Nanobody mutations against the Streptomyces A-factor receptor protein

The target is the A-factor receptor protein from Streptomyces, a transcriptional repressor that responds to the signalling molecule A-factor. The site lies toward its C-terminal end, where a helical stretch with both charged and hydrophobic side chains runs into a loop.

Target sequence: MVRQERAARTRRSLIRAAAETFAEVGFVPASLTVISKRAGVSNGALHFHFANKGVLAEAVEAEAAETVRRLTESARARQGDSLQAVVDATHELMAALAQDVVVRGGFGLAGDIARRAVSPLHKEWQRWVEDSLCRAESSGALARGVPWTVAARVIVAATTGFEVLGGRDASWLSRQNITRSWELLLPLLADRRDLGTLLCAGSRPPAAAPEPSLVPEPELTPAPASAPEQAWGTFGH

Starting nanobody: EVQLVESGGGVVQPGGSLRLSCVASRITLSSYQMAWYRQTPGNQRDWLATIWALNLAFYADSVKGRFTVSRDNAKNTVYLQMNSLRPEDTALYYCRDKSNDYWGQGTLVTVSS

Computed backbone of the complex, before any changes:
């Protein structure tokens, strides 16, 4: 148990250090010696866990892919076949790129000329977007005459662009940028009857806002009507 | 904590006009979808209008052509301009931040002769 816990902790440290290094300098220049130093472990310990740099890159990509699978499955579970599932997943992917170095490193490898032919992440994201838009078309959620294949290409291209640009300027990954992008795109993509109910900023609240000002808040906010349906059953909930 | 405060309610004659305001603290309204709802006693809240961050606006059929939602980013405020008011528009009016699911306390509008 203790040896397994230490080995698991070492493996996680190596994956994170590798992700940071790959994101900074790319796959080819990345040094296993630099990675082991960054992780606080010996070269021998690194090689016990990972035979070579390619195997370590695969581990970074696999952990990033698991995160993408979790966020896309969660969005589908909440929103079914709706365009809201796609909106939610794009927000969650951009937040993951901003907050999780393993996700950032894995997507960096997917765009790296040395790795992109074998890296799964861009293809997995593309497949999920395509499947989701195909489902949205079948359920009548797309605007008349919009081919789901074209919509998917635009969305994949835009999210890949935000990921790449976000590596140098995190504002490209912001909730505000993704929201405004959807406000631009959804009038062309969505059934007109659904536009007023779509939540372009995503259906999940973000992390808590910064510490509130010293101005006292009222202790009694009027409840929205107390009916269970007000939790939730009217217009765009 | 985020707070939304509605104001501008009051008593008005049929055919009259009112402008409601919704001022936010601790968030920037210009980044979010904002909506107006109303509620009469014993009923669920009815959606009236939504305004997007890029100012595209949507209206319920019952108020289309009479109500206009707008925002003033400099004042961090969303407005509901209500024209050609009818007695059935009498209600408690709420502003909602749809993006973060915050509600105001409401402002009362009474339309009567």
């Amino acid at each position: 148990m203790v040896r397994q816990e230490r080995a698991a902790r070492t493996r996680r440290s190596l994956i994170r250090a590798a992700a940071e290094t790959f994101a900074e300098v790319g796959f080819v220049p990345a040094s296993l010696t630099v990675i082991s130093k960054r992780a606080g472990v010996s070269n021998g310990a690194l090689h016990f866990h990972f035979a070579n740099k390619g195997v370590l890159a695969e581990a970074v990509e696999a952990e990033a892919a698991e995160t993408v699978r979790r966020l896309t499955e969660s969005a589908r579970a909440r929103q079914g076949d709706s365009l809201q599932a796609v909106v939610d997943a794009t927000h969650e992917l951009m937040a993951a790129l901003a907050q999780d170095v393993v996700v950032r490193g894995g997507f960096g490898l997917a765009g790296d000329i040395a790795r992109r032919a074998v890296s799964p992440l861009h293809k997995e994201w593309q497949r999920w977007v395509e499947d989701s838009l195909c489902r949205a078309e079948s359920s009548g959620a797309l605007a008349r005459g919009v081919p789901w294949t074209v919509a998917a290409r635009v969305i994949v291209a835009a999210t890949t662009g935000f990921e790449v640009l976000g590596g140098r300027d995190a504002s490209w990954l912001s909730r505000q940028n993704i929201t405004r992008s959807w406000e631009l795109l959804l009038p062309l993509l969505a059934d007109r009857r659904d536009l007023g109910t779509l939540l372009c900023a995503g259906s999940r609240p973000p992390a808590a806002a910064p510490e509130p000002s010293l101005v006292p808040e009222p202790e009694l906010t009027p409840a929205p009507a107390s009916a269970p349906e007000q939790a939730w059953g009217t217009f765009g909930h | 904590e985020v707070q939304l405060v509605e104001s501008g309610g009051g008593v008005v004659q049929p055919g009259g006009s009112l402008r409601l305001s919704c001022v936010a603290s601790r968030i920037t309204l210009s980044s979010y979808q904002m909506a107006w709802y109303r509620q009469t006693p014993g009923n669920q809240r009815d959606w009236l209008a939504t305004i997007w961050a890029l100012n595209l606006a949507f209206y319920a059929d019952s108020v289309k052509g009479r109500f206009t939602v707008s925002r003033d980013n400099a004042k961090n405020t969303v407005y509901l301009q209500m024209n050609s008011l009818r007695p059935e528009d009498t209600a408690l009016y709420y502003c909602r931040d749809k993006s973060n699911d915050y509600w105001g306390q409401g402002t009362l509008v009474t339309v009567s002769s």

All structures and binding effects here are computed, and none has been measured. Numbering is sequential along each chain and follows no antibody scheme.

In the starting model, the nanobody's CDR2 sits against target E183, P187, L195, G196 and C200. CDR1 reaches target Q176, R180 and the loop from L198 to C200, while CDR3 meets target R175, G196 and L199. Every mutation is in the nanobody and is made on the best design so far, which I call the working design.

The first design is W52H. In CDR2, W52 rests against target E183, P187, L195 and C200. Should W52H be adopted here, the target is predicted to be held more weakly. The variant has no reliable binding pose, so I can only infer that, in this sequence, nothing makes up for the lost surface of the large indole ring. The starting sequence remains the working design.

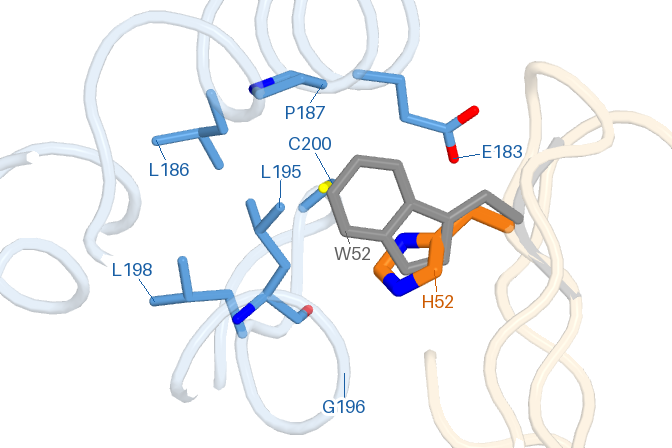
W52H near target E183, P187, L195 and C200, with the old side chain in gray, the new one in orange and target residues in blue. These views use one predicted model apiece and draw its polar contacts as dashes; the text follows the consensus of the predictions, so the two can differ.

W52T+L54Y changes the same tryptophan along with L54, which lies against target E183 and hydrogen-bonds to it through its own backbone. The way I see it, the pair is a large predicted loss for binding. The model cannot place this variant with confidence. Threonine may be too small to stand in for a ring, though the bulkier tyrosine could also be responsible.

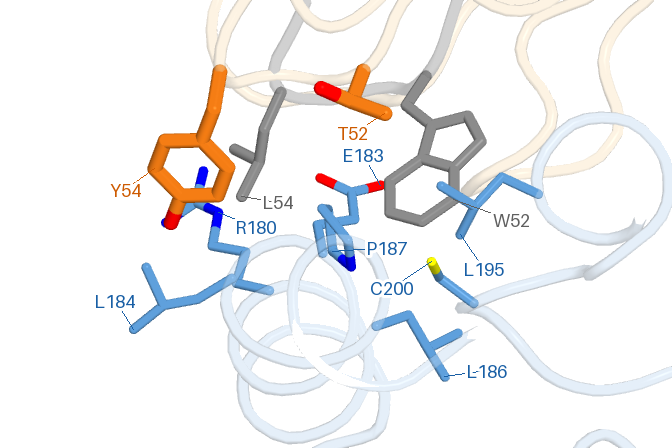
W52T+L54Y with target R180, E183, L184, P187, L195 and C200.

A57T alters a CDR2 residue that has no consistent contact with the target. Predicted affinity for the A57T variant stays about the same, and the mutation is not kept. The pose shifts, but threonine finds no lasting partner either, which probably explains the indifference.

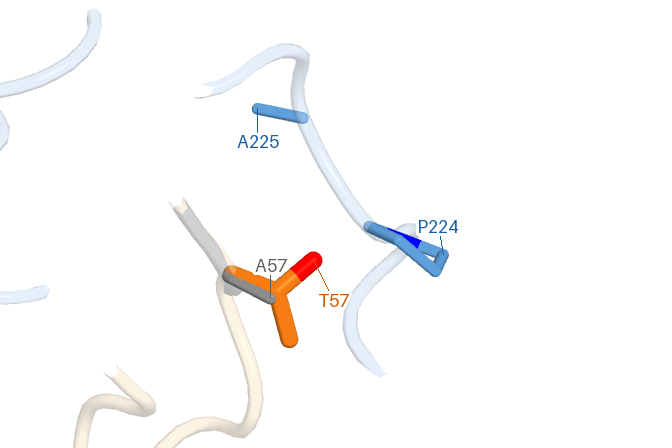
A57T with target P224 and A225.

In S31I+L56Y, the CDR1 serine starts out against target Q176, and the CDR2 leucine only grazes target P187. Should both be adopted, the target is expected to be held about equally tightly, so the working design stands. The nanobody takes a different pose, in which Y56 leans on P187 and I31 has no regular contact. A gain at one position may offset a loss at the other.

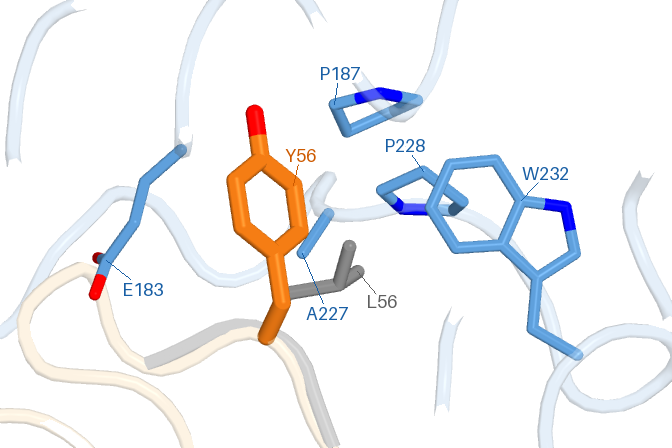
L56Y with target E183, P187, A227, P228 and W232.

K98Q is in CDR3, where the lysine hydrogen-bonds to the backbone of target G196 and lies along target L199. As I read the prediction, K98Q is a gain for binding, and it joins the working design. In a different pose, glutamine keeps the L199 contact but lacks the hydrogen bond, so the contacts don't explain the gain. One possibility is that a neutral amide is easier to bury beside a leucine than a charged amine is.

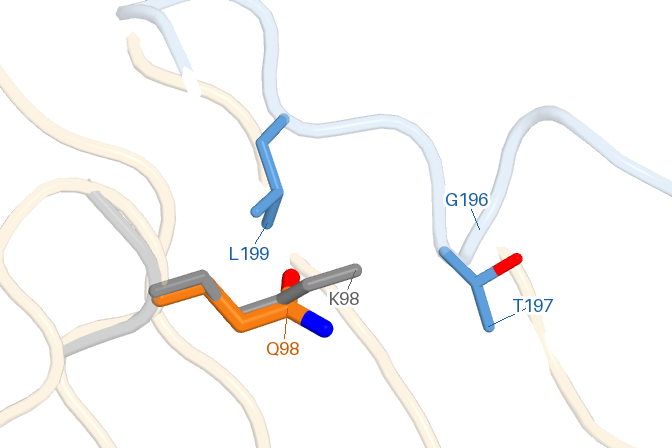
K98Q beside target G196, T197 and L199.

W52R puts arginine in place of the tryptophan that still covers target E183, P187, L195 and C200. Predicted affinity for this variant goes down sharply, and no dependable pose emerges. Arginine could in principle pair with E183, but the rest of the patch is largely nonpolar and probably suits a ring better than a flexible, charged chain.

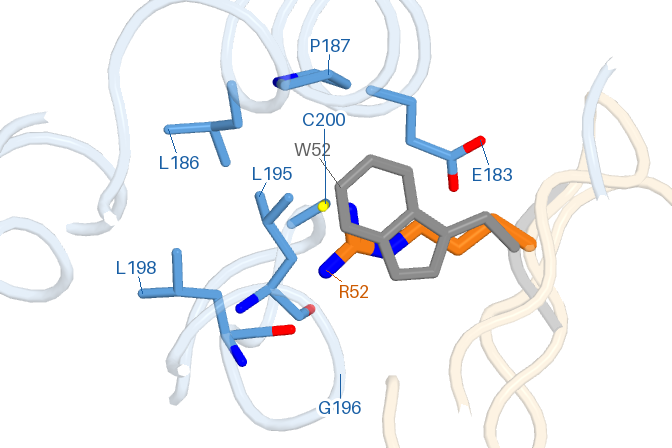
W52R among target E183, P187, L195 and C200.

L56N+D101N combines a CDR2 position that now brushes target E183 and P187 with a CDR3 position that has no stable target contact. Should the pair be adopted, the model says the target will be held more tightly, and both are carried forward. The pose shifts, with N56 just reaching P187 and N101 still without a partner. These contacts offer no clear explanation. Removing an exposed hydrophobic group or a negative charge might help, but neither mutation is tested alone.

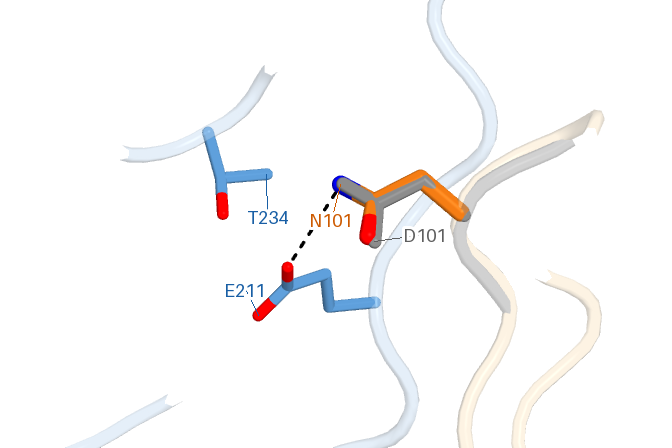
D101N with target E211 and T234.

Next is Q33K+F58S. Q33 in CDR1 hydrogen-bonds to the backbone of target L198 and C200, and F58 in CDR2 lies over target L195 and G196. To my eye, this is a large loss for modelled binding. There is no trustworthy pose to inspect. Lysine cannot both donate and accept hydrogen bonds as glutamine does, and serine has little of phenylalanine's surface, so either could loosen the hold on the target loop.

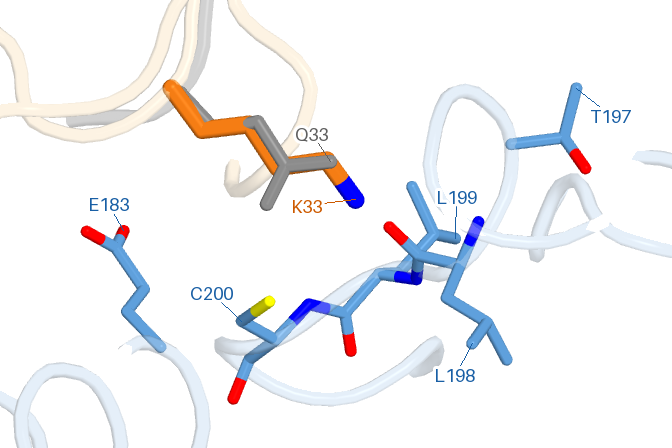
Q33K near target E183, T197, L198, L199 and C200.

Y32F+W52H removes the hydroxyl from a CDR1 tyrosine with no persistent target contact, and again replaces the tryptophan lying on target E183, P187, L195 and C200. Predicted affinity goes up by a large margin, and both mutations enter the working design.

H52 sits against target E183 and C200, and the shifted pose brings new contacts elsewhere. Nanobody R26 forms a salt bridge with target E217, while nanobody N56 and Q98 hydrogen-bond to the backbone of target E183 and G196, respectively. W52H alone did worse in the starting sequence, which had neither N56 nor Q98. The smaller ring may let those two amides reach the target, but Y32F is never tested separately, so the credit belongs to the pair in this background.

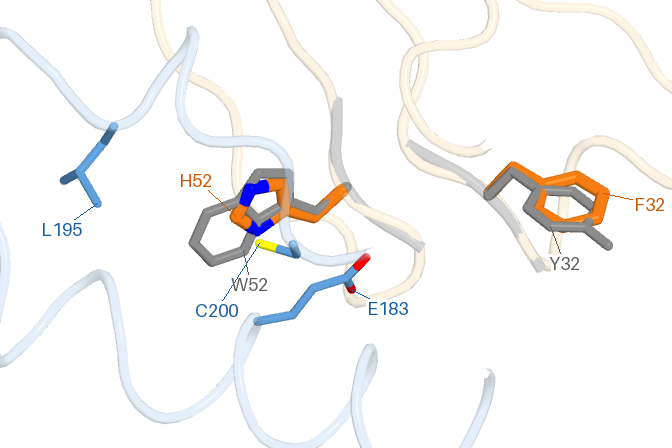
Y32F+W52H with target E183, L195 and C200.

T28D+S30Y changes two CDR1 residues. T28 has no regular partner, and S30 only skims target R180. Should these be adopted, the target is predicted to be held more weakly. Y30 does settle against R180, while D28 makes no lasting contact. However, the pose shifts, and the nanobody loses both the R26 salt bridge and a hydrogen bond from its framework residue W47 to the target G196 backbone. The local gain seems to come at the expense of the wider fit.

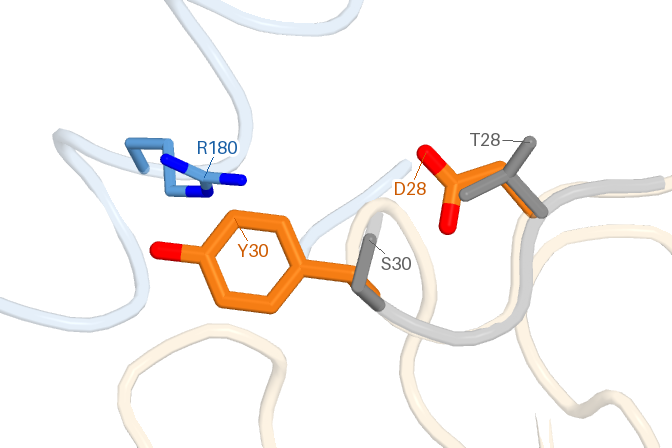
T28D+S30Y with target R180.

A53G+L54I involves two CDR2 residues whose backbones hydrogen-bond to target E183. L54 also nestles against target R180, E183 and L184. The way I see it, this is a large predicted loss for binding. The nanobody adopts a different pose in which neither new residue keeps a stable contact. Glycine adds flexibility and isoleucine branches close to the backbone, so either may disturb the loop shape that holds E183.

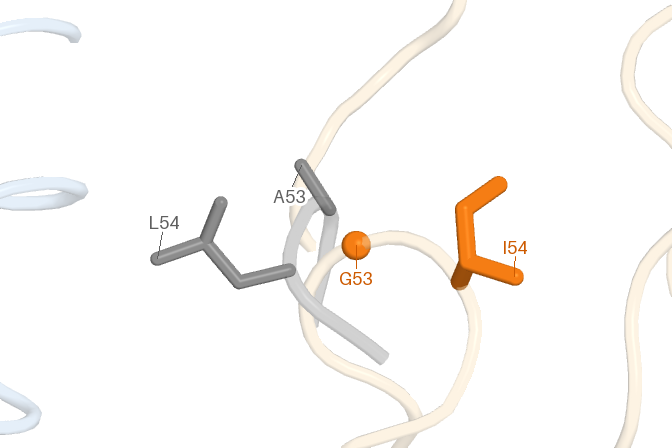
A53G+L54I in the nanobody, with no target residue close enough to be drawn.

H52N+N56F replaces the histidine lying against target E183 and C200, plus the asparagine bonded to the E183 backbone. Predicted affinity for the double mutant falls steeply, and the model settles on no convincing pose. Phenylalanine cannot make that side-chain hydrogen bond, and asparagine at 52 offers no ring for packing. Either could account for the drop.

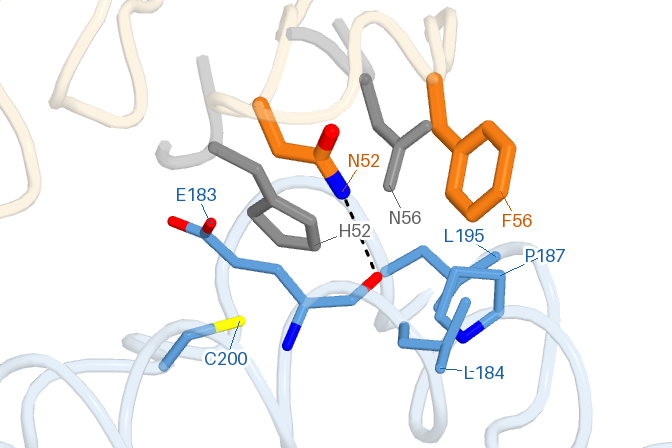
H52N+N56F near target E183, L184, P187, L195 and C200.

S30T adds a methyl group to the CDR1 serine that lightly touches target R180. Should it be adopted, the computed hold on the target will be weaker. Threonine touches R180 just as lightly, and although the pose shifts, the contacts give no clear reason for the result. Serine stays.

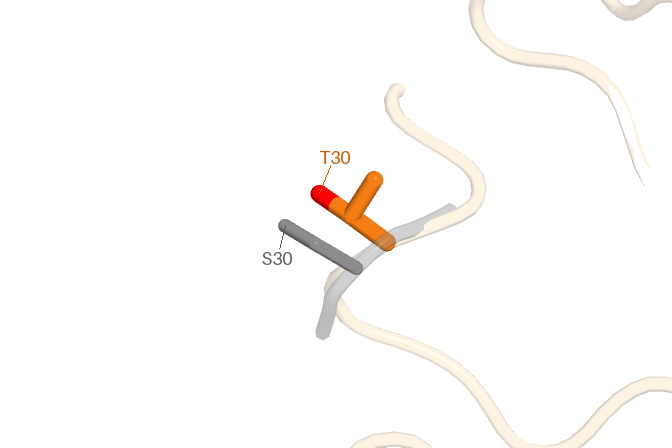
S30T in the nanobody, with no target residue near enough to appear.

F58Y adds a hydroxyl to the CDR2 ring that covers target L195 and G196. I read F58Y as a loss for predicted binding. Tyrosine covers the same residues, but the pose moves, breaking the R26 salt bridge and the contact between nanobody L54 and target L184. Making room for a polar group here probably nudges the rest of the interface out of place.

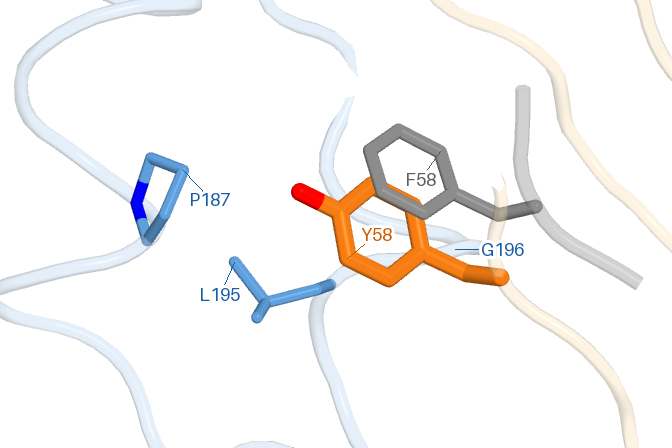
F58Y beside target P187, L195 and G196.

Q33I+Q98Y swaps two glutamines that face the target loop. Q33 bonds to the backbone of target L198 and C200, while Q98 bonds to that of G196 and rests on L199. Predicted affinity for this variant goes down a long way, with no reliable pose. Isoleucine has no polar group and tyrosine is much bulkier than glutamine, so lost hydrogen bonds are a plausible cause, though I can't divide the effect between them.

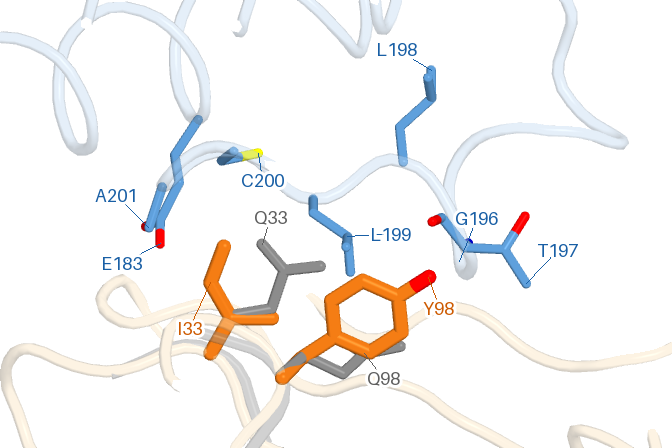
Q33I+Q98Y with target E183 and the stretch from G196 to A201.

R26Y replaces the CDR1 arginine that lies against target E217 and forms a salt bridge with it. Should R26Y be adopted, the target is expected to be held about equally tightly, and the working design keeps arginine. The pose shifts and tyrosine has no consistent contact. This suggests that the salt bridge adds little, and that its loss alone is unlikely to explain the results for T28D+S30Y or F58Y.

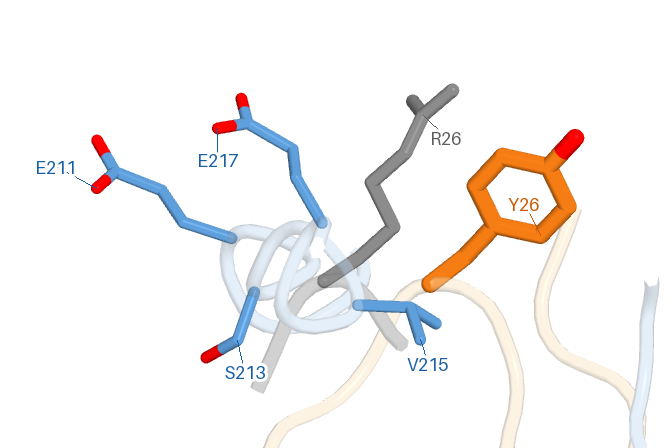
R26Y with target E211, S213, V215 and E217.

The best design overall is Y32F+W52H+L56N+K98Q+D101N. It is predicted to bind far better than the starting nanobody, and its interface is modelled with confidence.

Final sequence: EVQLVESGGGVVQPGGSLRLSCVASRITLSSFQMAWYRQTPGNQRDWLATIHALNNAFYADSVKGRFTVSRDNAKNTVYLQMNSLRPEDTALYYCRDQSNNYWGQGTLVTVSS

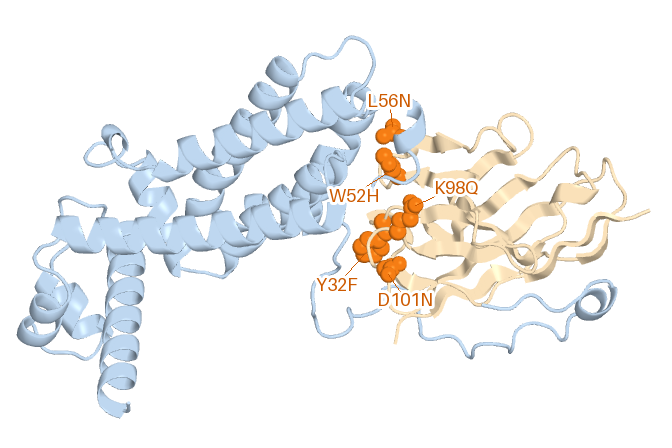
The whole final complex, with the target in pale blue, the nanobody in pale orange and the side chains that differ from the start as orange spheres.

So what does this target want? Along its loop from G196 to C200, the predictions favor neutral side chains that hydrogen-bond to the backbone. Nanobody Q33 and Q98 do this, supported by W47 and T50, which are never varied. Phenylalanine at nanobody position 58 covers target L195 and G196 and is preferred to tyrosine.

On the helix, the favored arrangement centers on target E183, held by the backbone of nanobody A53 and L54, with the leucine side chain packed alongside and a small amide at 56. Position 52 appears to need a ring: tryptophan in the starting context, or histidine in the company of F32, N56, Q98 and N101. Nanobody S99 and N100 hold target R175 in both the starting and final models, though their contribution is untested.

The predictions argue against arginine at 52, larger residues at 30, and paired changes that remove the ring at 52, alter 53 and 54, or replace the loop-binding glutamines. Positions 26 and 57 tolerate the substitutions tried. Above all, the models favor a binder that engages E183 and the loop backbone together, with side chains chosen to suit their neighbors.